User: The target is a phage tail assembly chaperone from an unclassified Exiguobacterium.

Target sequence: MAKKTKLELLLGMKPVGNRDIYPSQRFKDAGAAITIRPITDEEFKAAQNLATDTSGEMDETVASLALIEKALVEPTVDELREATGALTNDAALRNQFLLGERAKISSEILSLSGLDMSFNAAVDEAKK

Starting antibody Fv, numbered sequentially along each chain: VH: QVQLVQSGGGVVQPGRSLKLSCLASGYSITESLMNWVKQRPGRGLEWIGRITPKTGKLHYNQDFKDRFTISRDKSKNTLYLQMNSLRPEDTAVYYCARFDRDLKFDWGQGTLVTVSS VL: DIQMTQSPSTLSASVGDRVTITCKASENVYNYLSWYQQKPGKAPKLLIYGASSLETGVPSRFSGSGSGTDFTLTISSLQPDDFATYYCGQIYSDQLTFGQGTKVEVK

Structure prediction before any mutation:
């Protein structure tokens, strides 16, 4: 077997897969894992734009909801809306996940996407 | 083009029942949340309830859930509001409304219900 | 329930006036606020969604601003077609609630 170059090793790497997580101890106690996926550059930028006002101030609560809406695979946000009758995607998420749980989920989405930091820190890093 | 055409209103005596209809065109009623809204004469808007697109789960304003029932007929693409034990304060225009994923409401033209002895 | 309080209840104005209507939510509704126009005998018509986004076909003289609990609808130069009643409604919670309305009438 021929020795692979660092380039060949890089190009042969598999895409990042989905991750099952427990957003909190109450989810773990219930055995209620959720599944998230990594986000794309476009999805990250969209969440940033949605959450950022004209002064450049970002609302992490809005950013978290936007990230979760994109990255939640099981259950999907549409499934949550259907099951609960929530009017909006954000309402479906707020009804099912506590603020700290949504923060945990968004942190896990960023980590899965290669960003081991808060959304604000990730935005600052991406600007570099 | 989304269009909601309402029917079934009229003048009824207290204690009687009435069923309102809302015919949707331009989309399937199984694609969007469908709502009913009440507007008393000279008053603001009051949400009655909604039905979810896929499974048809119902969600009601507590003030209405004991006397009003939302239903639909998917084959006729029609939403219904069954109103029972009608009272004079139920005199109002009733709107059906589609809530789309873009945070927008599309409204029907309204149906007048008059409850008087 | 999230209570929506509009002011003023009635507003007298002339064509060409700048009209400002306010809406206050009893709780943070972020930008999940819509503005509707209603003329007598007609259904409400969506003007603004997401606090500041103009619905298709709505004249640019209409604008919405605010977030959280305090929101404003502005008509930059009132036209004859704009004499109507205006409502705000929050779509943040599952229990929809609306303001009591602001009637804009000719001076």
């Amino acid at each position: 077997m021929a020795k692979k170059t660092k380039l060949e090793l890089l190009l042969g790497m598999k895409p990042v897969g989905n991750r099952d997580i427990y957003p909190s101890q109450r989810f773990k106690d219930a055995g209620a894992a959720i599944t998230i996926r990594p986000i794309t550059d476009e999805e990250f930028k969209a969440a940033q734009n949605l959450a950022t006002d004209t002064s450049g101030e970002m609302d992490e609560t809005v950013a978290s909801l936007a990230l979760i809406e994109k990255a939640l695979v099981e259950p999907t946000v549409d499934e949550l809306r259907e099951a609960t009758g929530a009017l909006t995607n954000d309402a479906a998420l707020r009804n099912q996940f506590l603020l700290g749980e949504r923060a945990k989920i968004s942190s896990e989405i960023l980590s899965l996407s290669g960003l081991d930091m808060s959304f604000n820190a990730a935005v600052d890093e991406a600007k570099k | 083009q989304v269009q909601l055409v309402q029917s079934g209103g009229g003048v009824v005596q207290p204690g009687r029942s009435l069923k309102l209809s809302c015919l949707a065109s331009g989309y399937s009623i199984t694609e969007s949340l469908m709502n009913w809204v009440k507007q008393r004469p000279g008053r603001g808007l009051e949400w009655i309830g909604r039905i979810t697109p896929k499974t048809g789960k119902l969600h009601y304003n507590q003030d209405f859930k004991d006397r009003f029932t939302i239903s639909r007929d998917k084959s006729k693409n029609t939403l219904y509001l069954q109103m029972n034990s009608l009272r004079p304060e139920d005199t109002a225009v009733y709107y059906c409304a589609r809530f789309d994923r873009d945070l927008k409401f599309d409204w029907g033209q309204g149906t007048l219900v008059t409850v008087s002895s | 329930d999230i209570q929506m309080t509009q002011s003023p209840s009635t507003l007298s104005a002339s064509v060409g006036d700048r009209v400002t209507i306010t809406c206050k939510a009893s709780e943070n509704v972020y930008n999940y606020l819509s503005w509707y126009q209603q003329k007598p005998g007609k259904a409400p018509k969506l003007l603004i969604y997401g606090a500041s986004s103009l619905e298709t076909g709505v004249p640019s003289r209409f604008s919405g601003s605010g977030s959280g609990t305090d929101f404003t609808l502005t008509i930059s130069s009132l036209q004859p077609d704009d004499f109507a009643t205006y409502y705000c409604g929050q779509i943040y919670s599952d229990q929809l609630t609306f303001g009591q309305g602001t009637k804009v009438e000719v001076k």

All structures and binding effects here are predictions from scoring modelled interfaces, not measurements.

What happens with light-chain Y92G and D94L together?

Model: The pair is predicted to boost binding, and this mutant becomes the incumbent. The starting antibody cannot be placed reliably on the target, so there are no earlier contacts to compare. In the mutant's CDR-L3, L94 rests against target A86 and N95, while G92 only grazes target A91 and R94. Trading a charge for a hydrophobic side chain may suit that patch, or removing the tyrosine may let the loop settle, but the two effects cannot be separated.

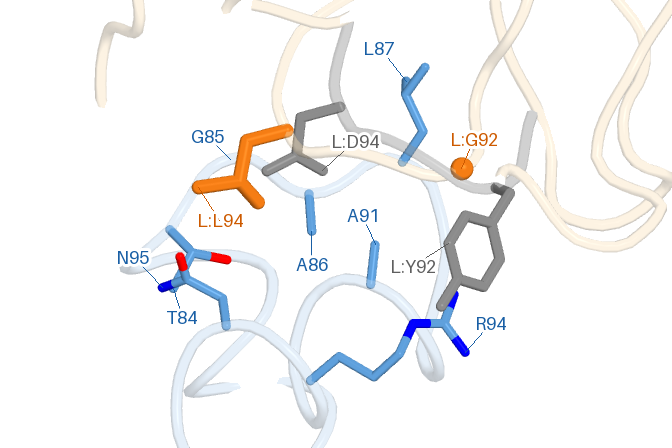
Light-chain Y92G and D94L near target A86, A91, R94 and N95, with old side chains in gray, new ones in orange and target residues in blue. Dashes in these pictures mark polar contacts in a single prediction; the text goes by what most predictions agree on, which may be fewer bonds.

User: What about heavy-chain T52L with light-chain I91V?

Model: Predicted affinity falls sharply, and the incumbent stays. In the incumbent, T52 of CDR-H2 lies against target E82 and hydrogen-bonds to it, while I91 of CDR-L3 contacts target L87 and T88. The mutant has no dependable binding mode to inspect. Leucine cannot supply threonine's hydrogen bond and valine has less reach than isoleucine, so either substitution could be responsible.

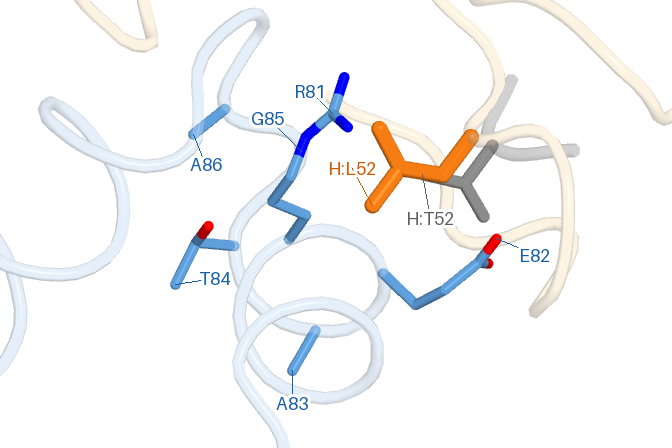
Heavy-chain T52L, overlaid on the earlier design's pose, beside target R81 through A86.

User: How does heavy-chain L33D fare on its own?

Model: It is superior by the score and is carried forward. L33, in CDR-H1, leans on target L87. The aspartate keeps that contact and adds a salt bridge to target R81. Elsewhere, heavy-chain K57 now meets target A83 and hydrogen-bonds to its backbone. The gain belongs to this substitution, most plausibly because it gives the arginine a complementary charge that leucine cannot offer.

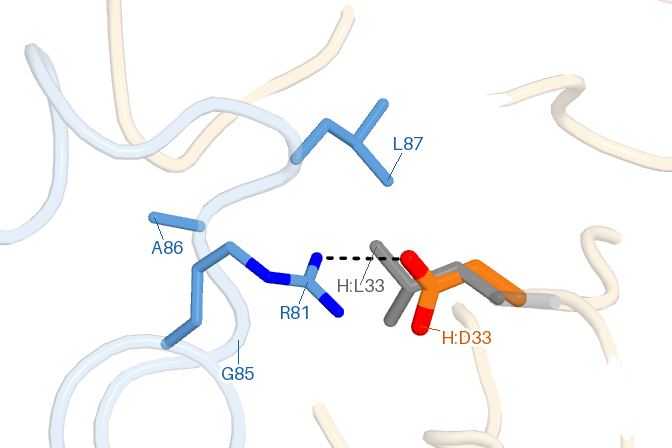
Heavy-chain L33D with target R81, G85, A86 and L87.

User: And heavy-chain D102P combined with light-chain Y32F?

Model: That mutant is predicted to diminish binding, so it is set aside. Position 102, in CDR-H3, has no lasting contact with the target as either aspartate or proline. Y32, in CDR-L1, sits against target T88 and D90 and hydrogen-bonds to D90. Phenylalanine preserves the ring contacts but lacks the hydroxyl for that bond. This is the likelier cost, although proline could also affect the shape of its loop.

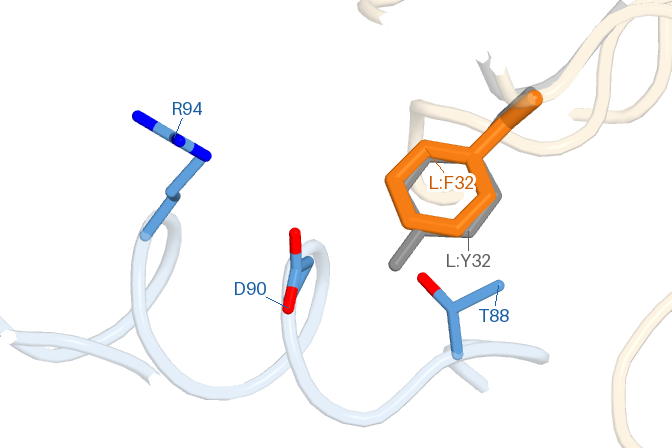
Light-chain Y32F with target T88, D90 and R94.

User: Suppose light-chain Y32F is paired with light-chain S93M instead.

Model: The result is inferior to the incumbent by the score, and neither substitution is kept. F32 again loses the hydrogen bond to target D90. Position 93, in CDR-L3, only brushes target A91 whether it is serine or methionine. Light-chain L96 gains contact with target L87, while light-chain I91 loses target T88. Seeing Y32F decline with different partners strengthens the inference that the hydroxyl matters, without isolating it.

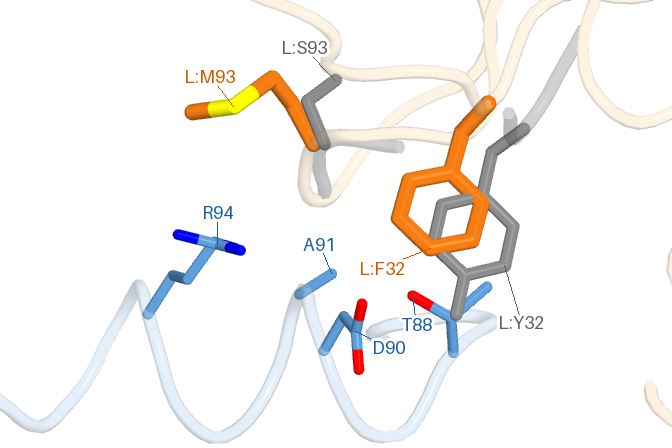
Light-chain Y32F and S93M with target T88, D90, A91 and R94.

User: What do heavy-chain L103D and light-chain L94A do?

Model: Predicted affinity falls, leaving the incumbent in place. Light-chain L94 reaches target A86 and N95, whereas the shorter alanine meets target G85 instead. In CDR-H3, position 103 skims target T88 both before and after, and light-chain Y32 loses its contact with that threonine. The cost could come from the altered packing or from introducing a charge with no evident partner.

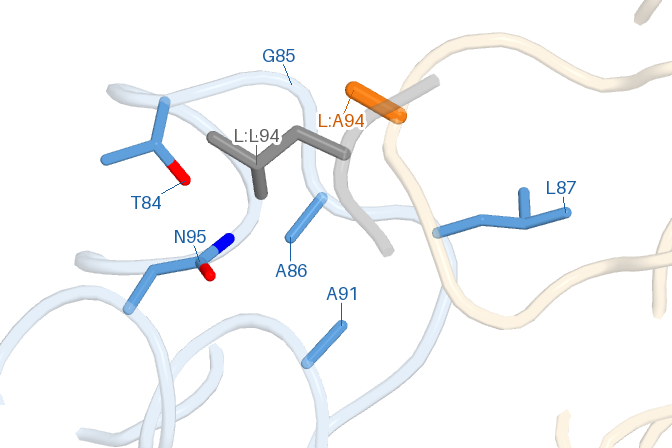
Light-chain L94A with target residues including G85, A86 and N95.

User: How about heavy-chain D100Y and D102P?

Model: The score is essentially unchanged, and the incumbent is retained. Neither CDR-H3 position engages the target consistently, before or after substitution. That probably explains why removing both negative charges, and adding an aromatic ring and a proline, makes so little difference. It also points further toward Y32F as the liability in its earlier pairing with D102P.

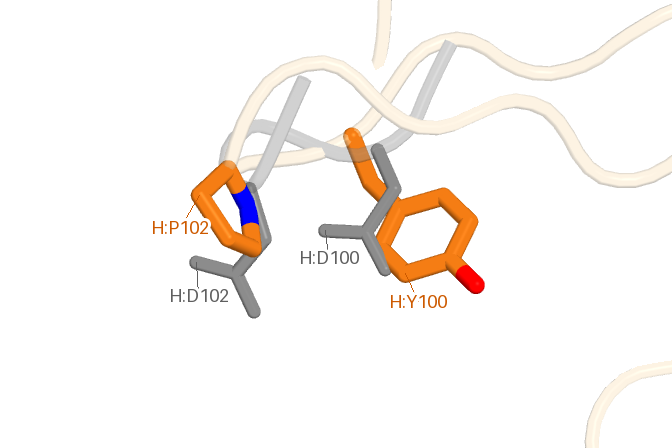
Heavy-chain D100Y and D102P, with no target residue near enough to draw.

User: What if heavy-chain D100Y comes with heavy-chain P53T?

Model: This combination is predicted to diminish binding greatly and is dropped. P53, in CDR-H2, rests on target E82. Threonine hydrogen-bonds to E82 instead, including through its backbone, but its neighbours lose contacts: heavy-chain K54 no longer lies against E82, and heavy-chain K57 loses its bond to the target A83 backbone. Heavy-chain D33 also ends up near E82, bringing like charges together.

Y100 remains unengaged and appears tolerated in the previous mutant, so suspicion falls on P53T. Proline may hold the loop in a shape worth more than the new hydrogen bonds.

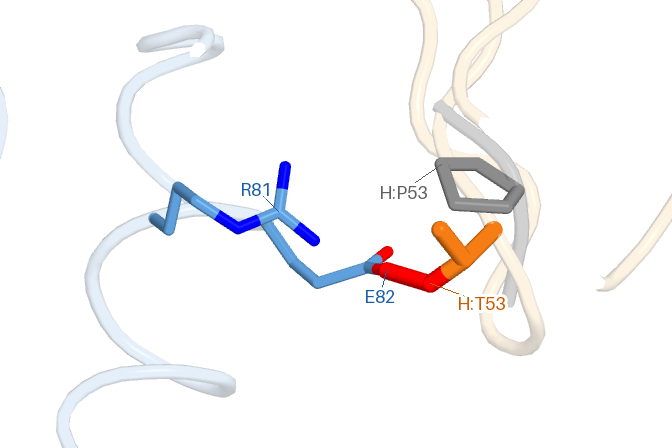
Heavy-chain P53T with target R81 and E82.

User: What is the effect of heavy-chain G56S alone?

Model: Predicted affinity holds about level, so the incumbent keeps its glycine. Both residues make only glancing contact with target E82 from CDR-H2. Heavy-chain R101 picks up contact with target R81 and a hydrogen bond to target N89, but the contacts do not explain why these additions bring no net benefit.

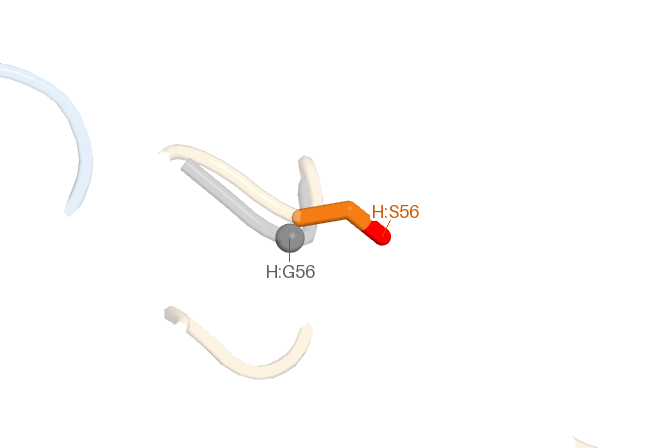
Heavy-chain G56S, with no target residue within drawing distance.

User: And heavy-chain L103A with light-chain Y32L?

Model: That mutant is far inferior by the score and is not adopted. Leucine at light-chain 32 loses the tyrosine's hydrogen bond and scarcely reaches target T88 and D90. Alanine at heavy-chain 103 gives up an already faint contact with T88, and light-chain I91 also parts from that residue. A new backbone hydrogen bond from light-chain G92 to target N95 does not compensate. The larger drop than in the Y32F mutants suggests that the ring matters as well as the hydroxyl, though L103A may contribute.

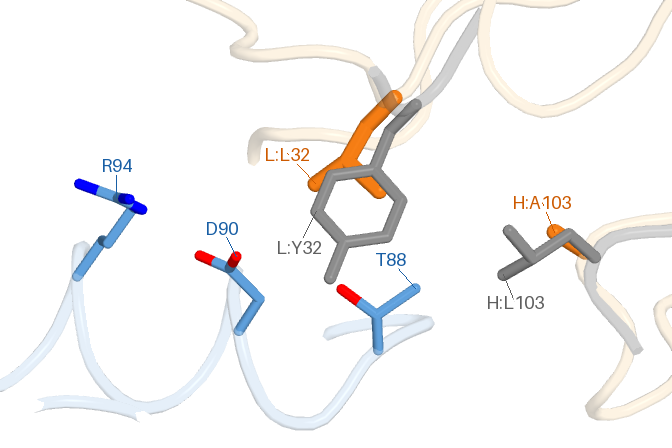
Light-chain Y32L and heavy-chain L103A with target T88, D90 and R94.

User: What does heavy-chain F99G do?

Model: Predicted affinity falls steeply, and F99 stays. This CDR-H3 phenylalanine presses against target L87, whereas glycine makes no stable contact. As the only substitution, it accounts for the loss. Removing the ring probably leaves a gap beside the hydrophobic leucine, and glycine may also loosen the loop.

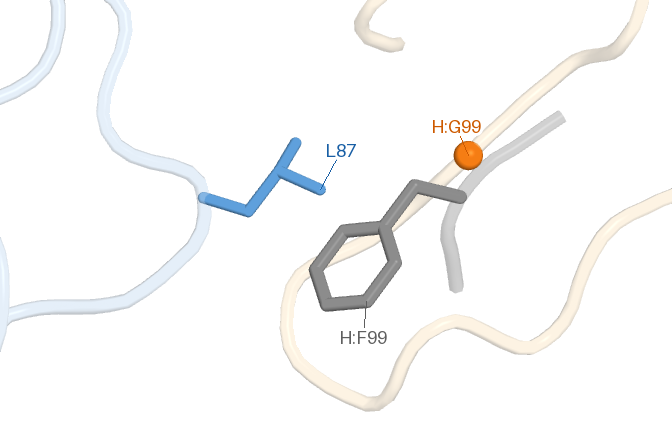
Heavy-chain F99G with target L87.

User: How does heavy-chain T55H compare with the incumbent?

Model: It is inferior by the score, so the threonine remains. T55, in CDR-H2, hydrogen-bonds to target E82 through both backbone and side chain. Histidine keeps the backbone bond, but its side chain merely lies against the glutamate. Heavy-chain K54 also loses its packing with E82, and heavy-chain K57 loses both its contact and its hydrogen bond with target A83. A small hydroxyl-bearing residue seems to fit here better than a bulky ring.

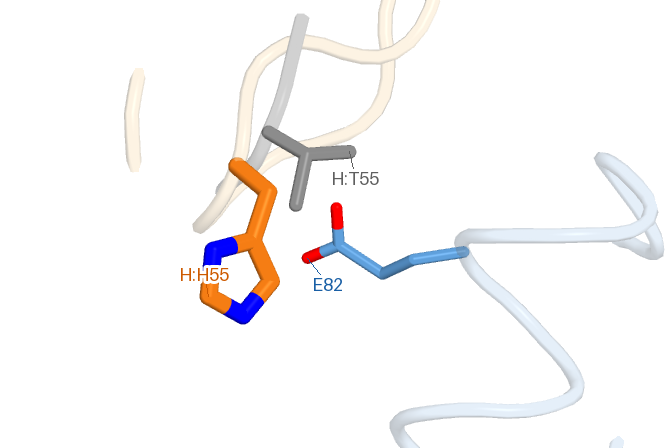
Heavy-chain T55H with target E82.

User: What comes of heavy-chain T52K plus light-chain L94Q?

Model: They are predicted to diminish binding substantially, and the incumbent stands. Heavy-chain K52 still touches target E82 but loses threonine's hydrogen bond to it, instead bonding to the backbone of target R81 and A86 and contacting G85. Light-chain Q94 keeps leucine's contacts with target A86 and N95 and adds a bond to the T84 backbone.

Meanwhile, heavy-chain K57 stops resting on target A83, and heavy-chain H59 loses its bond to the target E82 backbone and its contact with T84. The long lysine plausibly disrupts the fit of CDR-H2. That agrees with the T52L mutant, although neither tests position 52 alone.

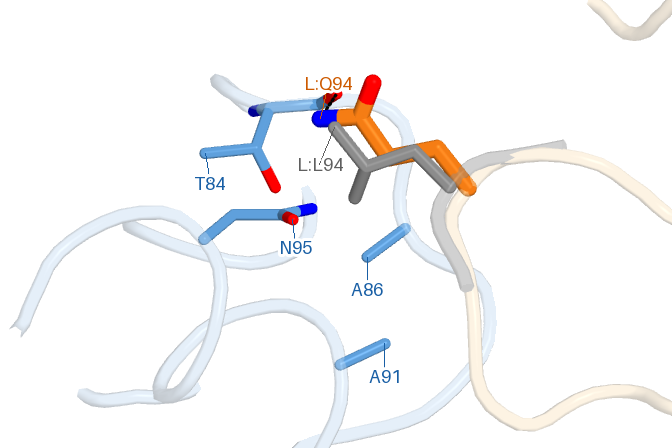
Light-chain L94Q with target T84, A86, A91 and N95.

User: What about light-chain G92W and L94K?

Model: Predicted affinity rises, and this mutant becomes the incumbent. Where G92 hardly reaches target A91, tryptophan spreads across target D90, A91 and R94. K94 exchanges leucine's contacts with target A86 and N95 for G85. Light-chain L96 gains target L87, while light-chain I91 loses target T88 and heavy-chain K57 loses its bond to the target A83 backbone.

The broad indole surface against the target helix is the most plausible source of the gain, but the lysine may share the credit. It also shows that bulk at position 92 is not inherently harmful, despite the earlier improvement when tyrosine is removed.

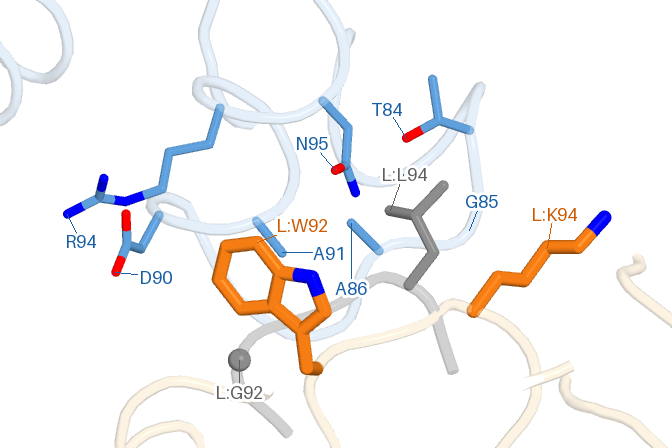
Light-chain G92W and L94K with target residues including G85, D90, A91 and R94.

User: Which design is best overall, and what does this target want from a binder?

Model: The best is the current incumbent, which has a confidently modelled interface and is far superior to the start by the score. Its net substitutions are heavy-chain L33D and light-chain Y92W and D94K.

Final sequence: VH: QVQLVQSGGGVVQPGRSLKLSCLASGYSITESDMNWVKQRPGRGLEWIGRITPKTGKLHYNQDFKDRFTISRDKSKNTLYLQMNSLRPEDTAVYYCARFDRDLKFDWGQGTLVTVSS VL: DIQMTQSPSTLSASVGDRVTITCKASENVYNYLSWYQQKPGKAPKLLIYGASSLETGVPSRFSGSGSGTDFTLTISSLQPDDFATYYCGQIWSKQLTFGQGTKVEVK

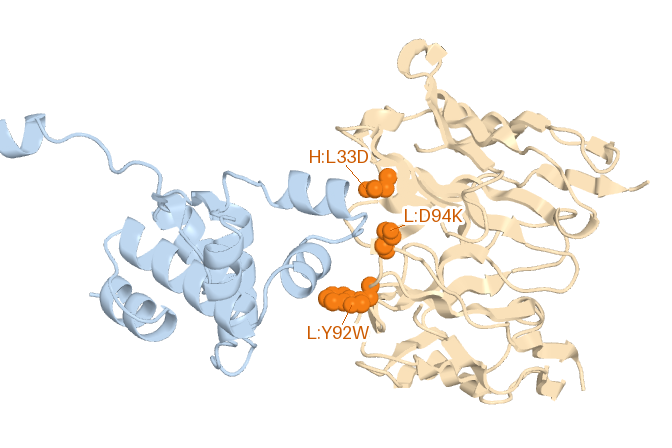
The whole final complex, with the target in pale blue, the binder in pale orange and side chains that differ from the start as orange spheres.

The predictions favor a hydrophobic surround for target L87, supplied by heavy-chain F99 and light-chain I91 and L96, with an acidic residue at heavy-chain 33 to pair with target R81. Heavy-chain R50 and H59 hydrogen-bond to the nearby target backbone. Around target E82, they favor small hydroxyl-bearing threonines at heavy-chain 52 and 55 and proline at 53, while heavy-chain K54 forms a salt bridge with target D78.

Along target D90 to R94, they favor light-chain aromatics: Y30 against R94, W92 for broad contact, and Y32 with both ring and hydroxyl. The preference at light-chain 94 is less clear, since it never changes alone and both leucine and lysine appear in improved mutants.

The predictions argue against stripping the ring from heavy-chain 99, replacing light-chain Y32, enlarging the CDR-H2 threonines or replacing the proline between them, though only the F99 and T55 effects are isolated. The substitutions tried at heavy-chain 56, 100 and 102 offer little, and new hydrogen bonds do not appear to pay when they come at the expense of the network around target E82.